# Single and paired changes in a three-helix minibinder against a 2-oxoglutarate oxidoreductase

The target is a 2-oxoglutarate oxidoreductase from *Anaerococcus*, and the chain modeled here may be only one domain of it. Its sequence is: MERRILCAGFGGQGVLAMGQMITYAGMVENLEVSWMPSYGPEMRGGAANCSVVLSDSPVGAPNIDVATDVIVMNQPSFDKFKDIVGAGGNLFINSSLIDTKGYGNDEINIYKVPVSSKAKDLGNIKMANMVMLGSFLQVTNLLKLESIIEAFTKVFGDKKKHLIPANKEALNAGMQLILDNETGDECANEGYRKTPEEFAYDEDIRSEITFEYDDNIFDSPLKTAEYALQFEQNAVDYYTYLSKNLNDSYRGIFESVAMQEVEHVDYIKALLEKLENHGDNLNQDFEAYKNIALFEDENYENDEDEMTISALKNALYIEYNELEFYKKASEKVDDKQSKELYSELVKWENDHYNQFDEHTKLHQEQWWADQSFSKL

The binder is a minibinder of 72 residues, built from three helices. The starting design is: SPNFFFLISFFYFNLKQILQEFKEGGGKITKEELKKRIQDFLEFFIENNDVSDEEKEEFKRRVDFFILLFID

This is the structural model for those sequences.
């Protein structure tokens, strides 16, 4: 028997802790074990995964090219890792957060388990990892529940053993989801709330904080400036909103960048006035972004650190799209003043991107340090 | 400089205030005098803040665009 298990998701979903618990439970049961965490591209983007090998025989290389089991907790991990499962293997999907529309594979066993919804029903959505682990144990029969409970103390220490009853409840709930056949697609289920970071990667949110354009707009200096104004106004509105709704640690960077985006709005309005010869005002076919639905639901339960990571990643998405817009505009627009201003805006928005990227990295490093994991 | 982002907003605020005073002055100051005040402020700001050579060039470019778009 050899099992090659990949656990993947967003860092705040307890993916590394799940892998550690499988590993220590394997040790308790006298299996040969190997564990290798991966933080995504050097803590950028907040992705987390780990590889666990359990065997009756001495284990070889810890790298997993073809997995026997894959556990995916969010949409990006499903999209990335769904195809690494070998024939006859198992794919465990957090169906609360993952849209599997159109995906099928007759050569593997697919388990769509609503683990985030179940964890919320139990009173703590952060226990979705333990619900999933319970489902995994029920399907595979790989490890005993008793071994997992013993592993809990080794992973979280004696100070957290008062949390064992709640974690055992989550594990049993995950087993029961499989026993009762309470599986299937739940992506449209409103019984859970997305984490701030997963919400930030939702396509609907991205369409509210930025927009698509056809490159033919650059044939008109006036249209280009109107689109530039809409980009900058959206950034002003979003960063101002974040500065009022995030904790004090990050309020300052969003306030400072929002003020600079107001400067950019002023420059583009002045450019528009010079481009317009008969006093016509701005084309207002676009609205400023609407309030993000995430913050309209007062039942939304967030870890402030996860909200901050999501906000920083949305800021990176905005700045990246502004950078690409101004690069194209500076190359294609047939107006000297426009080209010169857009060339400077490329530099100015690149500075914003670098500031948000640096803050994202520092926040993720602090978050990992605070998680009581082994330092890797 | 670790204060560069906060210096940008302060610098721009002062430029807008100088421009606003000119607009409220009812033509008592010429555009040439306004540009001189802005250049004098730029020189004062650079001399009295700990900014790198690259940051000095950035403030100079910002003044050039401010004059081009808001004054000329």
């Amino acid at each position: 028997m050899e099992r090659r298990i990949l656990c993947a998701g967003f860092g705040g979903q307890g993916v590394l802790a799940m892998g550690q618990m499988i590993t220590y439970a394997g040790m308790v049961e006298n299996l040969e074990v190997s564990w290798m965490p991966s933080y995504g591209p050097e803590m950028r983007g907040g992705a987390a995964n780990c590889s666990v090998v359990l065997s009756d025989s001495p284990v070889g290389a810890p790298n997993i090219d073809v997995a026997t089991d894959v556990i995916v907790m969010n949409q990006p991990s499903f999209d990335k890792f769904k195809d690494i499962v070998g024939a006859g293997g198992n794919l465990f999907i957090n169906s609360s957060l993952i849209d599997t529309k159109g995906y099928g594979n007759d050569e593997i066993n697919i388990y769509k388990v609503p683990v985030s919804s179940k964890a919320k029903d139990l009173g703590n959505i952060k226990m979705a990892n333990m619900v999933m682990l319970g489902s995994f144990l029920q399907v595979t029969n790989l490890l005993k529940l008793e071994s997992i409970i013993e592993a809990f103390t080794k992973v979280f220490g004696d100070k957290k053993k008062h949390l064992i009853p709640a974690n055992k409840e989550a594990l049993n709930a995950g087993m029961q989801l499989i026993l009762d056949n309470e599986t299937g697609d739940e992506c449209a289920n409103e019984g859970y709330r997305k984490t701030p970071e997963e919400f930030a990667y939702d396509e609907d949110i991205r369409s509210e904080i930025t927009f698509e354009y056809d490159d033919n707009i650059f044939d008109s200096p006036l249209k280009t400036a109107e689109y530039a104004l809409q980009f900058e106004q959206n950034a002003v509105d979003y960063y101002t909103y974040l500065s009022k709704n995030l904790n004090d640690s990050y309020r300052g960077i969003f306030e400072s960048v929002a003020m600079q985006e107001v400067e950019h709005v002023d420059y583009i309005k002045a450019l528009l006035e010079k481009l317009e010869n008969h006093g016509d005002n701005l084309n207002q076919d676009f609205e400023a972004y609407k309030n993000i639905a995430l913050f309209e639901d007062e039942n939304y339960e967030n870890d402030e650190d996860e909200m901050t990571i999501s906000a920083l990643k949305n800021a990176l998405y905005i700045e990246y799209n502004e950078l690409e817009f101004y690069k194209k505009a500076s190359e294609k627009v047939d107006d000297k003043q426009s080209k010169e201003l857009y060339s400077e805006l490329v530099k100015w928005e690149n500075d914003h991107y670098n500031q948000f990227d640096e803050h994202t990295k520092l926040h993720q490093e602090q978050w990992w340090a605070d998680q009581s994991f082994s330092k890797l | 400089s670790p204060n560069f982002f906060f210096l940008i907003s302060f610098f721009y605020f002062n430029l807008k205030q100088i421009l606003q005073e000119f607009k409220e002055g009812g033509g008592k100051i010429t555009k040439e005098e306004l540009k001189k005040r802005i250049q004098d402020f730029l020189e004062f700001f650079i001399e009295n803040n700990d900014v790198s050579d690259e940051e000095k060039e950035e403030f100079k470019r910002r003044v050039d665009f401010f004059i081009l778009l808001f004054i000329d």

In the starting model, helix 1 and helix 3 of the binder both lie against helical parts of the target. From helix 1, F5 reaches target residues I253, H352 and Q355, while Y12 and K16 sit further along, near target E263, D266 and Y267. From helix 3, E58, R61, R62 and F65 face a target stretch that includes E340, L341, E344 and W348, and L69 and F70 lie close to target Y267. The surface is therefore mixed: acidic side chains stand beside aromatic and aliphatic ones.

The structures and the outcomes are all computed, not measured. Each effect comes from a structure prediction model's own scoring of the interface, and no experiment has confirmed any of them.

Each variant is built on the baseline, meaning the best design so far, and is compared with it. A change is carried forward only if the variant becomes the new baseline.

## 1. Y12→E

For binding to the target, Y12→E is predicted to be harmful. The baseline remains the starting design.

Y12 lies on helix 1 of the binder. Before the change, its ring rests against target E263, D266 and Y267, and its side chain also hydrogen-bonds to D266. The model does not place E12 reliably, so no replacement contacts can be read. A likely reason is charge: glutamate brings a negative group towards two acidic target residues and gives up the aromatic ring.

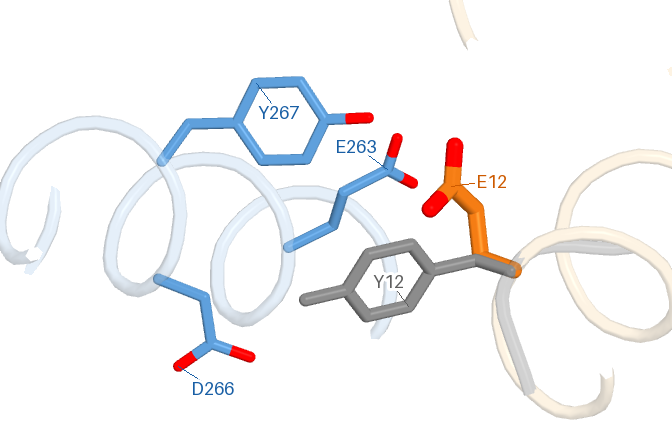
Close-up of Y12→E near target residues E263, D266 and Y267, with the old side chain in gray, the new one in orange and the target's residues in blue. Each close-up shows one of several predicted models, with close polar atoms joined by dashes; the text follows the consensus of the predictions, so the two can differ.

## 2. F6→Q

The modeled complex suggests that F6→Q, versus the baseline, leaves binding to the target about the same. The change is not carried forward.

F6 is also on helix 1. In this baseline it has one listed contact, with target S256, and Q6 keeps only a marginal touch on that same residue. The small effect probably reflects how little the phenylalanine contributes in this pose. That reading belongs to this baseline only, since the surroundings of a residue can change when the pose does.

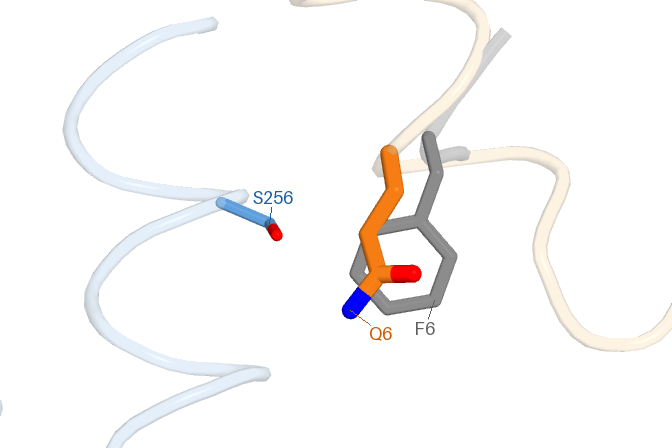
Close-up of F6→Q beside target residue S256.

## 3. F5→Q

Here is the predicted call for F5→Q: binding is down. The baseline is unchanged.

F5, near the start of helix 1, packs against target I253, H352 and Q355, and its backbone hydrogen-bonds to target Q260. The model gives no dependable position for Q5, so the fate of these contacts is uncertain. The probable cost is the loss of a large hydrophobic ring, which glutamine's polar side chain cannot replace beside I253.

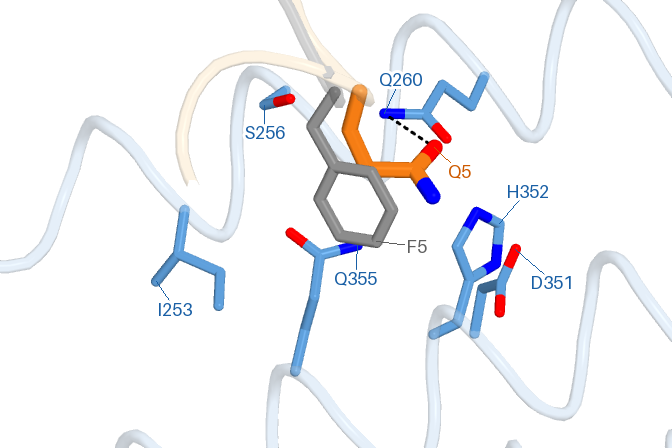
Close-up of F5→Q with target residues I253, S256, Q260, D351, H352 and Q355.

## 4. R62→Q

For the binder in complex with the target, the R62→Q variant is predicted to be an affinity-reducing change. The baseline keeps its arginine.

R62 is on helix 3 and does several things at once. Its side chain forms a salt bridge with target E263 and packs against target W348, while its backbone hydrogen-bonds to target Y267. Q62 is not placed with confidence. Glutamine is polar but uncharged, so the simplest inference is that it cannot replace the salt bridge to E263.

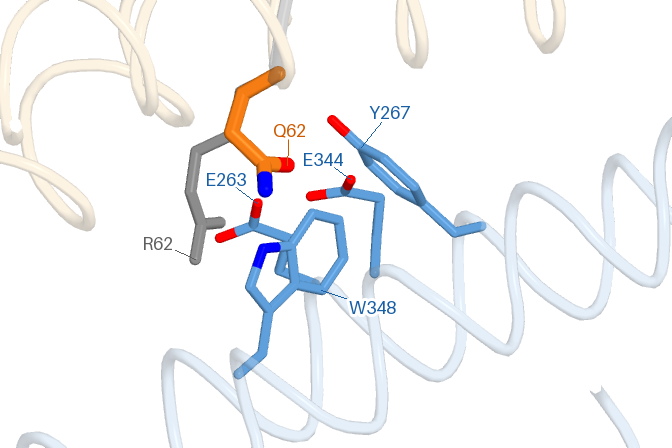
Close-up of R62→Q near target residues E263, Y267, E344 and W348.

## 5. R62→H

Predicted affinity class for R62→H: compromised. Again the baseline stands.

The starting contacts are those just described: the charge pairing with target E263, the packing on target W348 and the backbone hydrogen bond to target Y267. H62 has no trustworthy placement either. Histidine offers a ring, but it is shorter than arginine and often uncharged near neutral pH, so it is probably a weaker partner for E263.

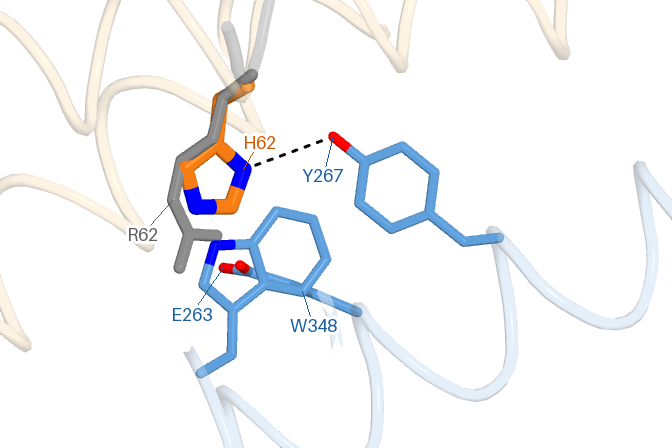
Close-up of R62→H near target residues E263, Y267 and W348.

## 6. E58→R

For binding to the target, E58→R is predicted to be strongly beneficial. The variant becomes the new baseline, and R58 is carried forward.

Position 58 is on helix 3. The original glutamate hydrogen-bonds to target W348 but also sits close to target E344, which has the same charge. In the new model, R58 forms a salt bridge with target D351. Reversing the charge plausibly exchanges a repulsion for an attraction on this acidic stretch. Elsewhere, F6 now also packs against target I253, and F66 packs against target Y267.

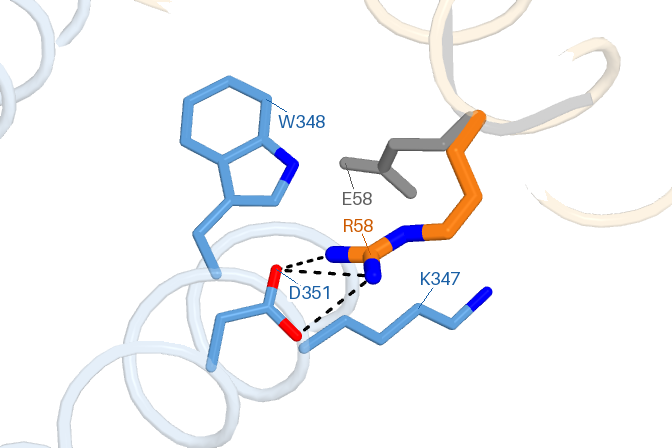
Close-up of E58→R near target residues K347, W348 and D351.

## 7. Y12→N with E21→F

The modeled complex suggests that Y12→N together with E21→F, versus the baseline, loosens binding to the target by a large margin. Neither change is kept.

Y12 still holds its place against target E263, D266 and Y267, with its hydrogen bond to D266. E21, further along helix 1, makes only slight contact with target F156. Neither N12 nor F21 is positioned reliably. Asparagine is polar but has no aromatic ring, which may account for part of the loss. Because the two changes were made together, their shares cannot be separated.

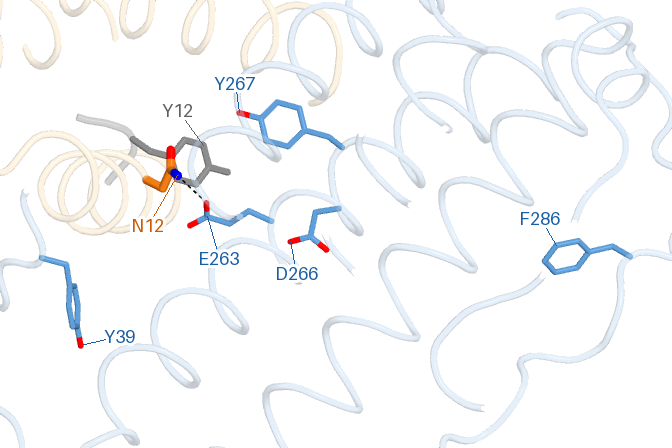
Close-up of Y12→N near target residues Y39, E263, D266, Y267 and F286.

## 8. L69→F

Here is the predicted call for L69→F: binding is up, and by a wide margin. F69 joins R58 in the new baseline.

L69, on helix 3, packs against target Y267, L271, K274 and L341. F69 keeps Y267, L271 and L341, and meets Q337 in place of K274. A larger aromatic side chain probably fills this mostly hydrophobic patch better. The pose also shifts, so the gain may not be purely local: S9 picks up hydrogen bonds to target S256 and Q260, while F5 loses its packing on D351, Y12 its packing on Y267, and R62 its backbone hydrogen bond to Y267.

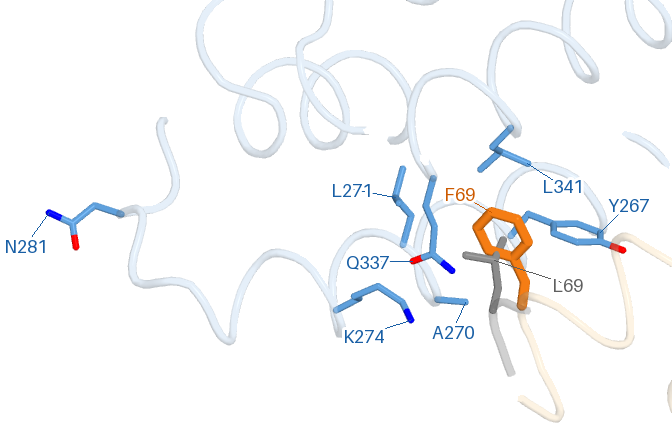
Close-up of L69→F near target residues Y267, A270, L271, K274, N281, Q337 and L341.

## 9. F66→W

For the binder in complex with the target, the F66→W variant is predicted to be a strongly affinity-reducing change. F66 stays in the baseline.

F66 is on helix 3, where its backbone hydrogen-bonds to target Y267. W66 keeps that bond and adds side-chain packing on the same tyrosine. F6 also gains contact with target G252, while R61 loses its packing on target E344. These contacts do not explain so large a drop. Tryptophan's extra bulk may be poorly tolerated here, but that is only a guess.

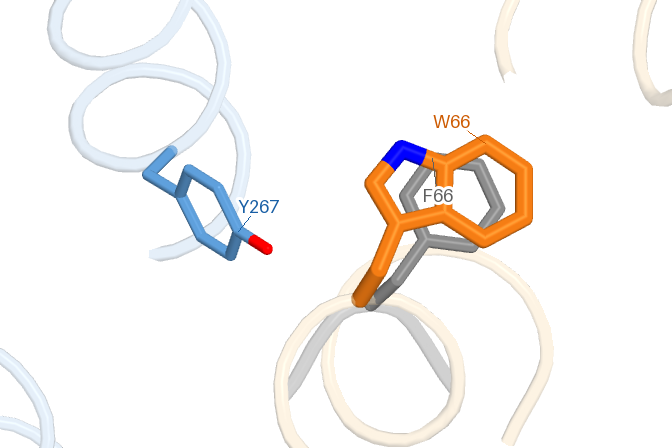
Close-up of F66→W beside target residue Y267.

## 10. Y12→F

Predicted affinity class for Y12→F: heavily compromised. The baseline retains its tyrosine.

This change removes little more than a hydroxyl group. Y12 packs on target E263 and D266 and hydrogen-bonds to D266. F12 still packs, now on E263 and Y267, but the hydrogen bond is gone. R61 also loses its packing on target E344. The likely lesson is that a ring alone is not enough beside D266, and that the polar hydroxyl matters too.

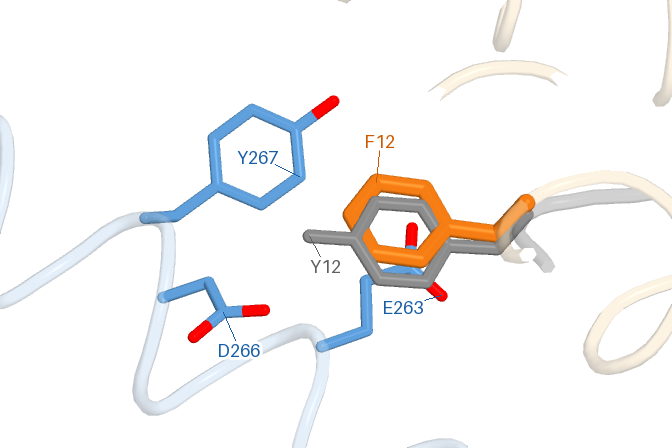
Close-up of Y12→F near target residues E263, D266 and Y267.

## 11. F65→L with L68→M

For binding to the target, F65→L combined with L68→M is predicted to be beneficial. Both changes enter the baseline, alongside R58 and F69.

Both positions are on helix 3. F65 packs on target Y267, E340, L341 and E344; L65 keeps Y267 and E344 and gains W348. L68 makes only slight contact with target Q337 and E340, whereas M68 packs on E340 and its backbone hydrogen-bonds to target K274. The pose shifts: F5 regains D351, the D72 backbone bonds to K274, and the S9 hydrogen bonds disappear. Flexible M68 may simply reach the target better than leucine, but the pair was never split, so neither change can claim the gain.

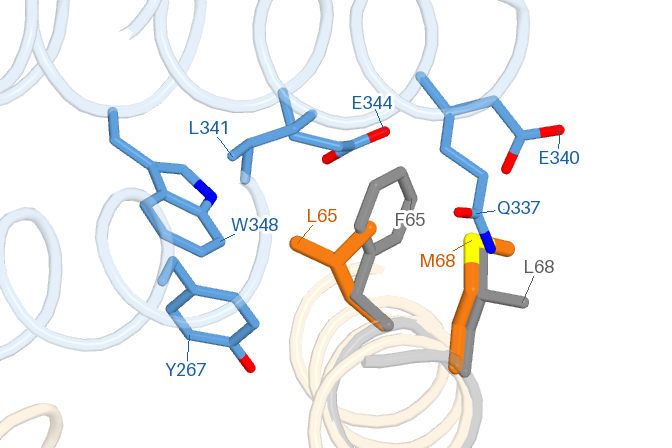
Close-up of F65→L with L68→M near target residues Y267, Q337, E340, L341, E344 and W348.

## 12. R62→G

The modeled complex suggests that R62→G, versus the baseline, loosens binding to the target. R62 is retained.

In this baseline R62 pairs with target E263 and packs on target W348. G62 has no side chain to do either, and is left with a faint contact to target Y267. That loss is the probable cause. The pose shifts as well: S9 bonds to target Q260 and Y12 packs on Y267, but F5 loses D351, I8 loses Q260 and Y12 loses its packing on D266.

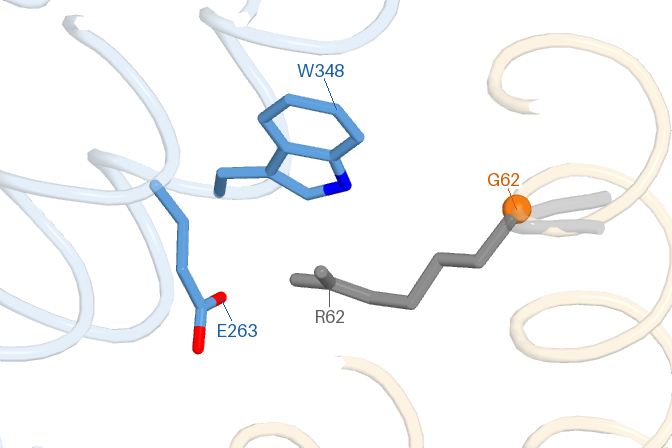
Close-up of R62→G near target residues E263 and W348.

## 13. F6→L with F70→Y

Here is the predicted call for F6→L with F70→Y: binding is down. Neither change is carried forward.

By now F6 packs on target G60, A61, P62, I253 and S256, far more than in the starting pose. L6 retains only a slight touch on S256. On helix 3, Y70 keeps the packing of F70 on target D266, Y267 and A270, and its side chain adds hydrogen bonds to the backbone of D266 and Y267. The smaller L6 may be what costs binding, but the pose shifts and the changes were tested only as a pair.

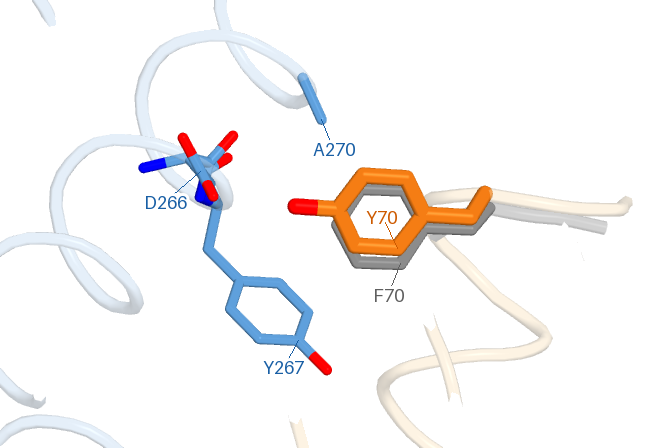
Close-up of F70→Y near target residues D266, Y267 and A270.

## The final design

The overall best is the variant carrying E58→R, L69→F, F65→L and L68→M, predicted to bind far better than the starting design. Its sequence is: SPNFFFLISFFYFNLKQILQEFKEGGGKITKEELKKRIQDFLEFFIENNDVSDEEKERFKRRVDLFIMFFID

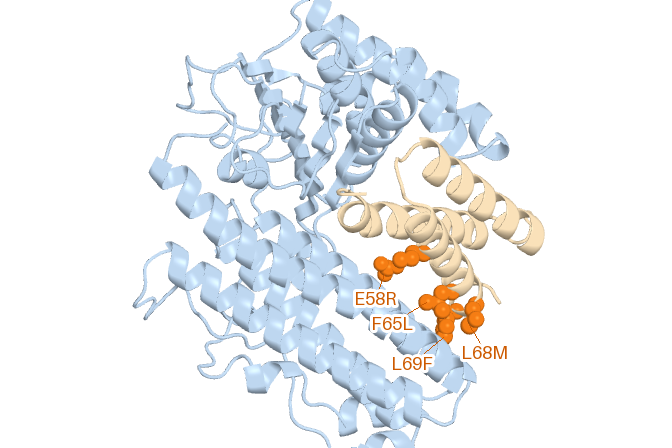
The whole final complex, with the target in pale blue, the binder in pale orange, and the side chains that differ from the start shown as orange spheres.

## What this target wants from a binder

The predictions favor a binder that answers the target's acidic residues with positive charge. At position 62, arginine is preferred over glutamine, histidine and glycine, consistent with its pairing with E263. At position 58, arginine is preferred over glutamate, and acidic side chains are best avoided near E344 and D351.

Position 12 favors tyrosine, which offers both a ring and a hydrogen bond to D266. Glutamate and phenylalanine each fare worse alone, and asparagine does so in a pair. Position 5 favors a large hydrophobic ring over glutamine, and position 69 favors phenylalanine over leucine against Y267, L271 and L341.

Other lessons are less firm. Leucine at 65 and methionine at 68 are favored together, with no way to tell which matters. Position 66 favors phenylalanine over tryptophan, for reasons the contacts leave open. Position 6 tolerated glutamine in the starting pose, but its phenylalanine is more deeply engaged in the final one, so replacing it now looks riskier. Tyrosine at 70 remains unresolved, because it was tried only alongside the change at 6.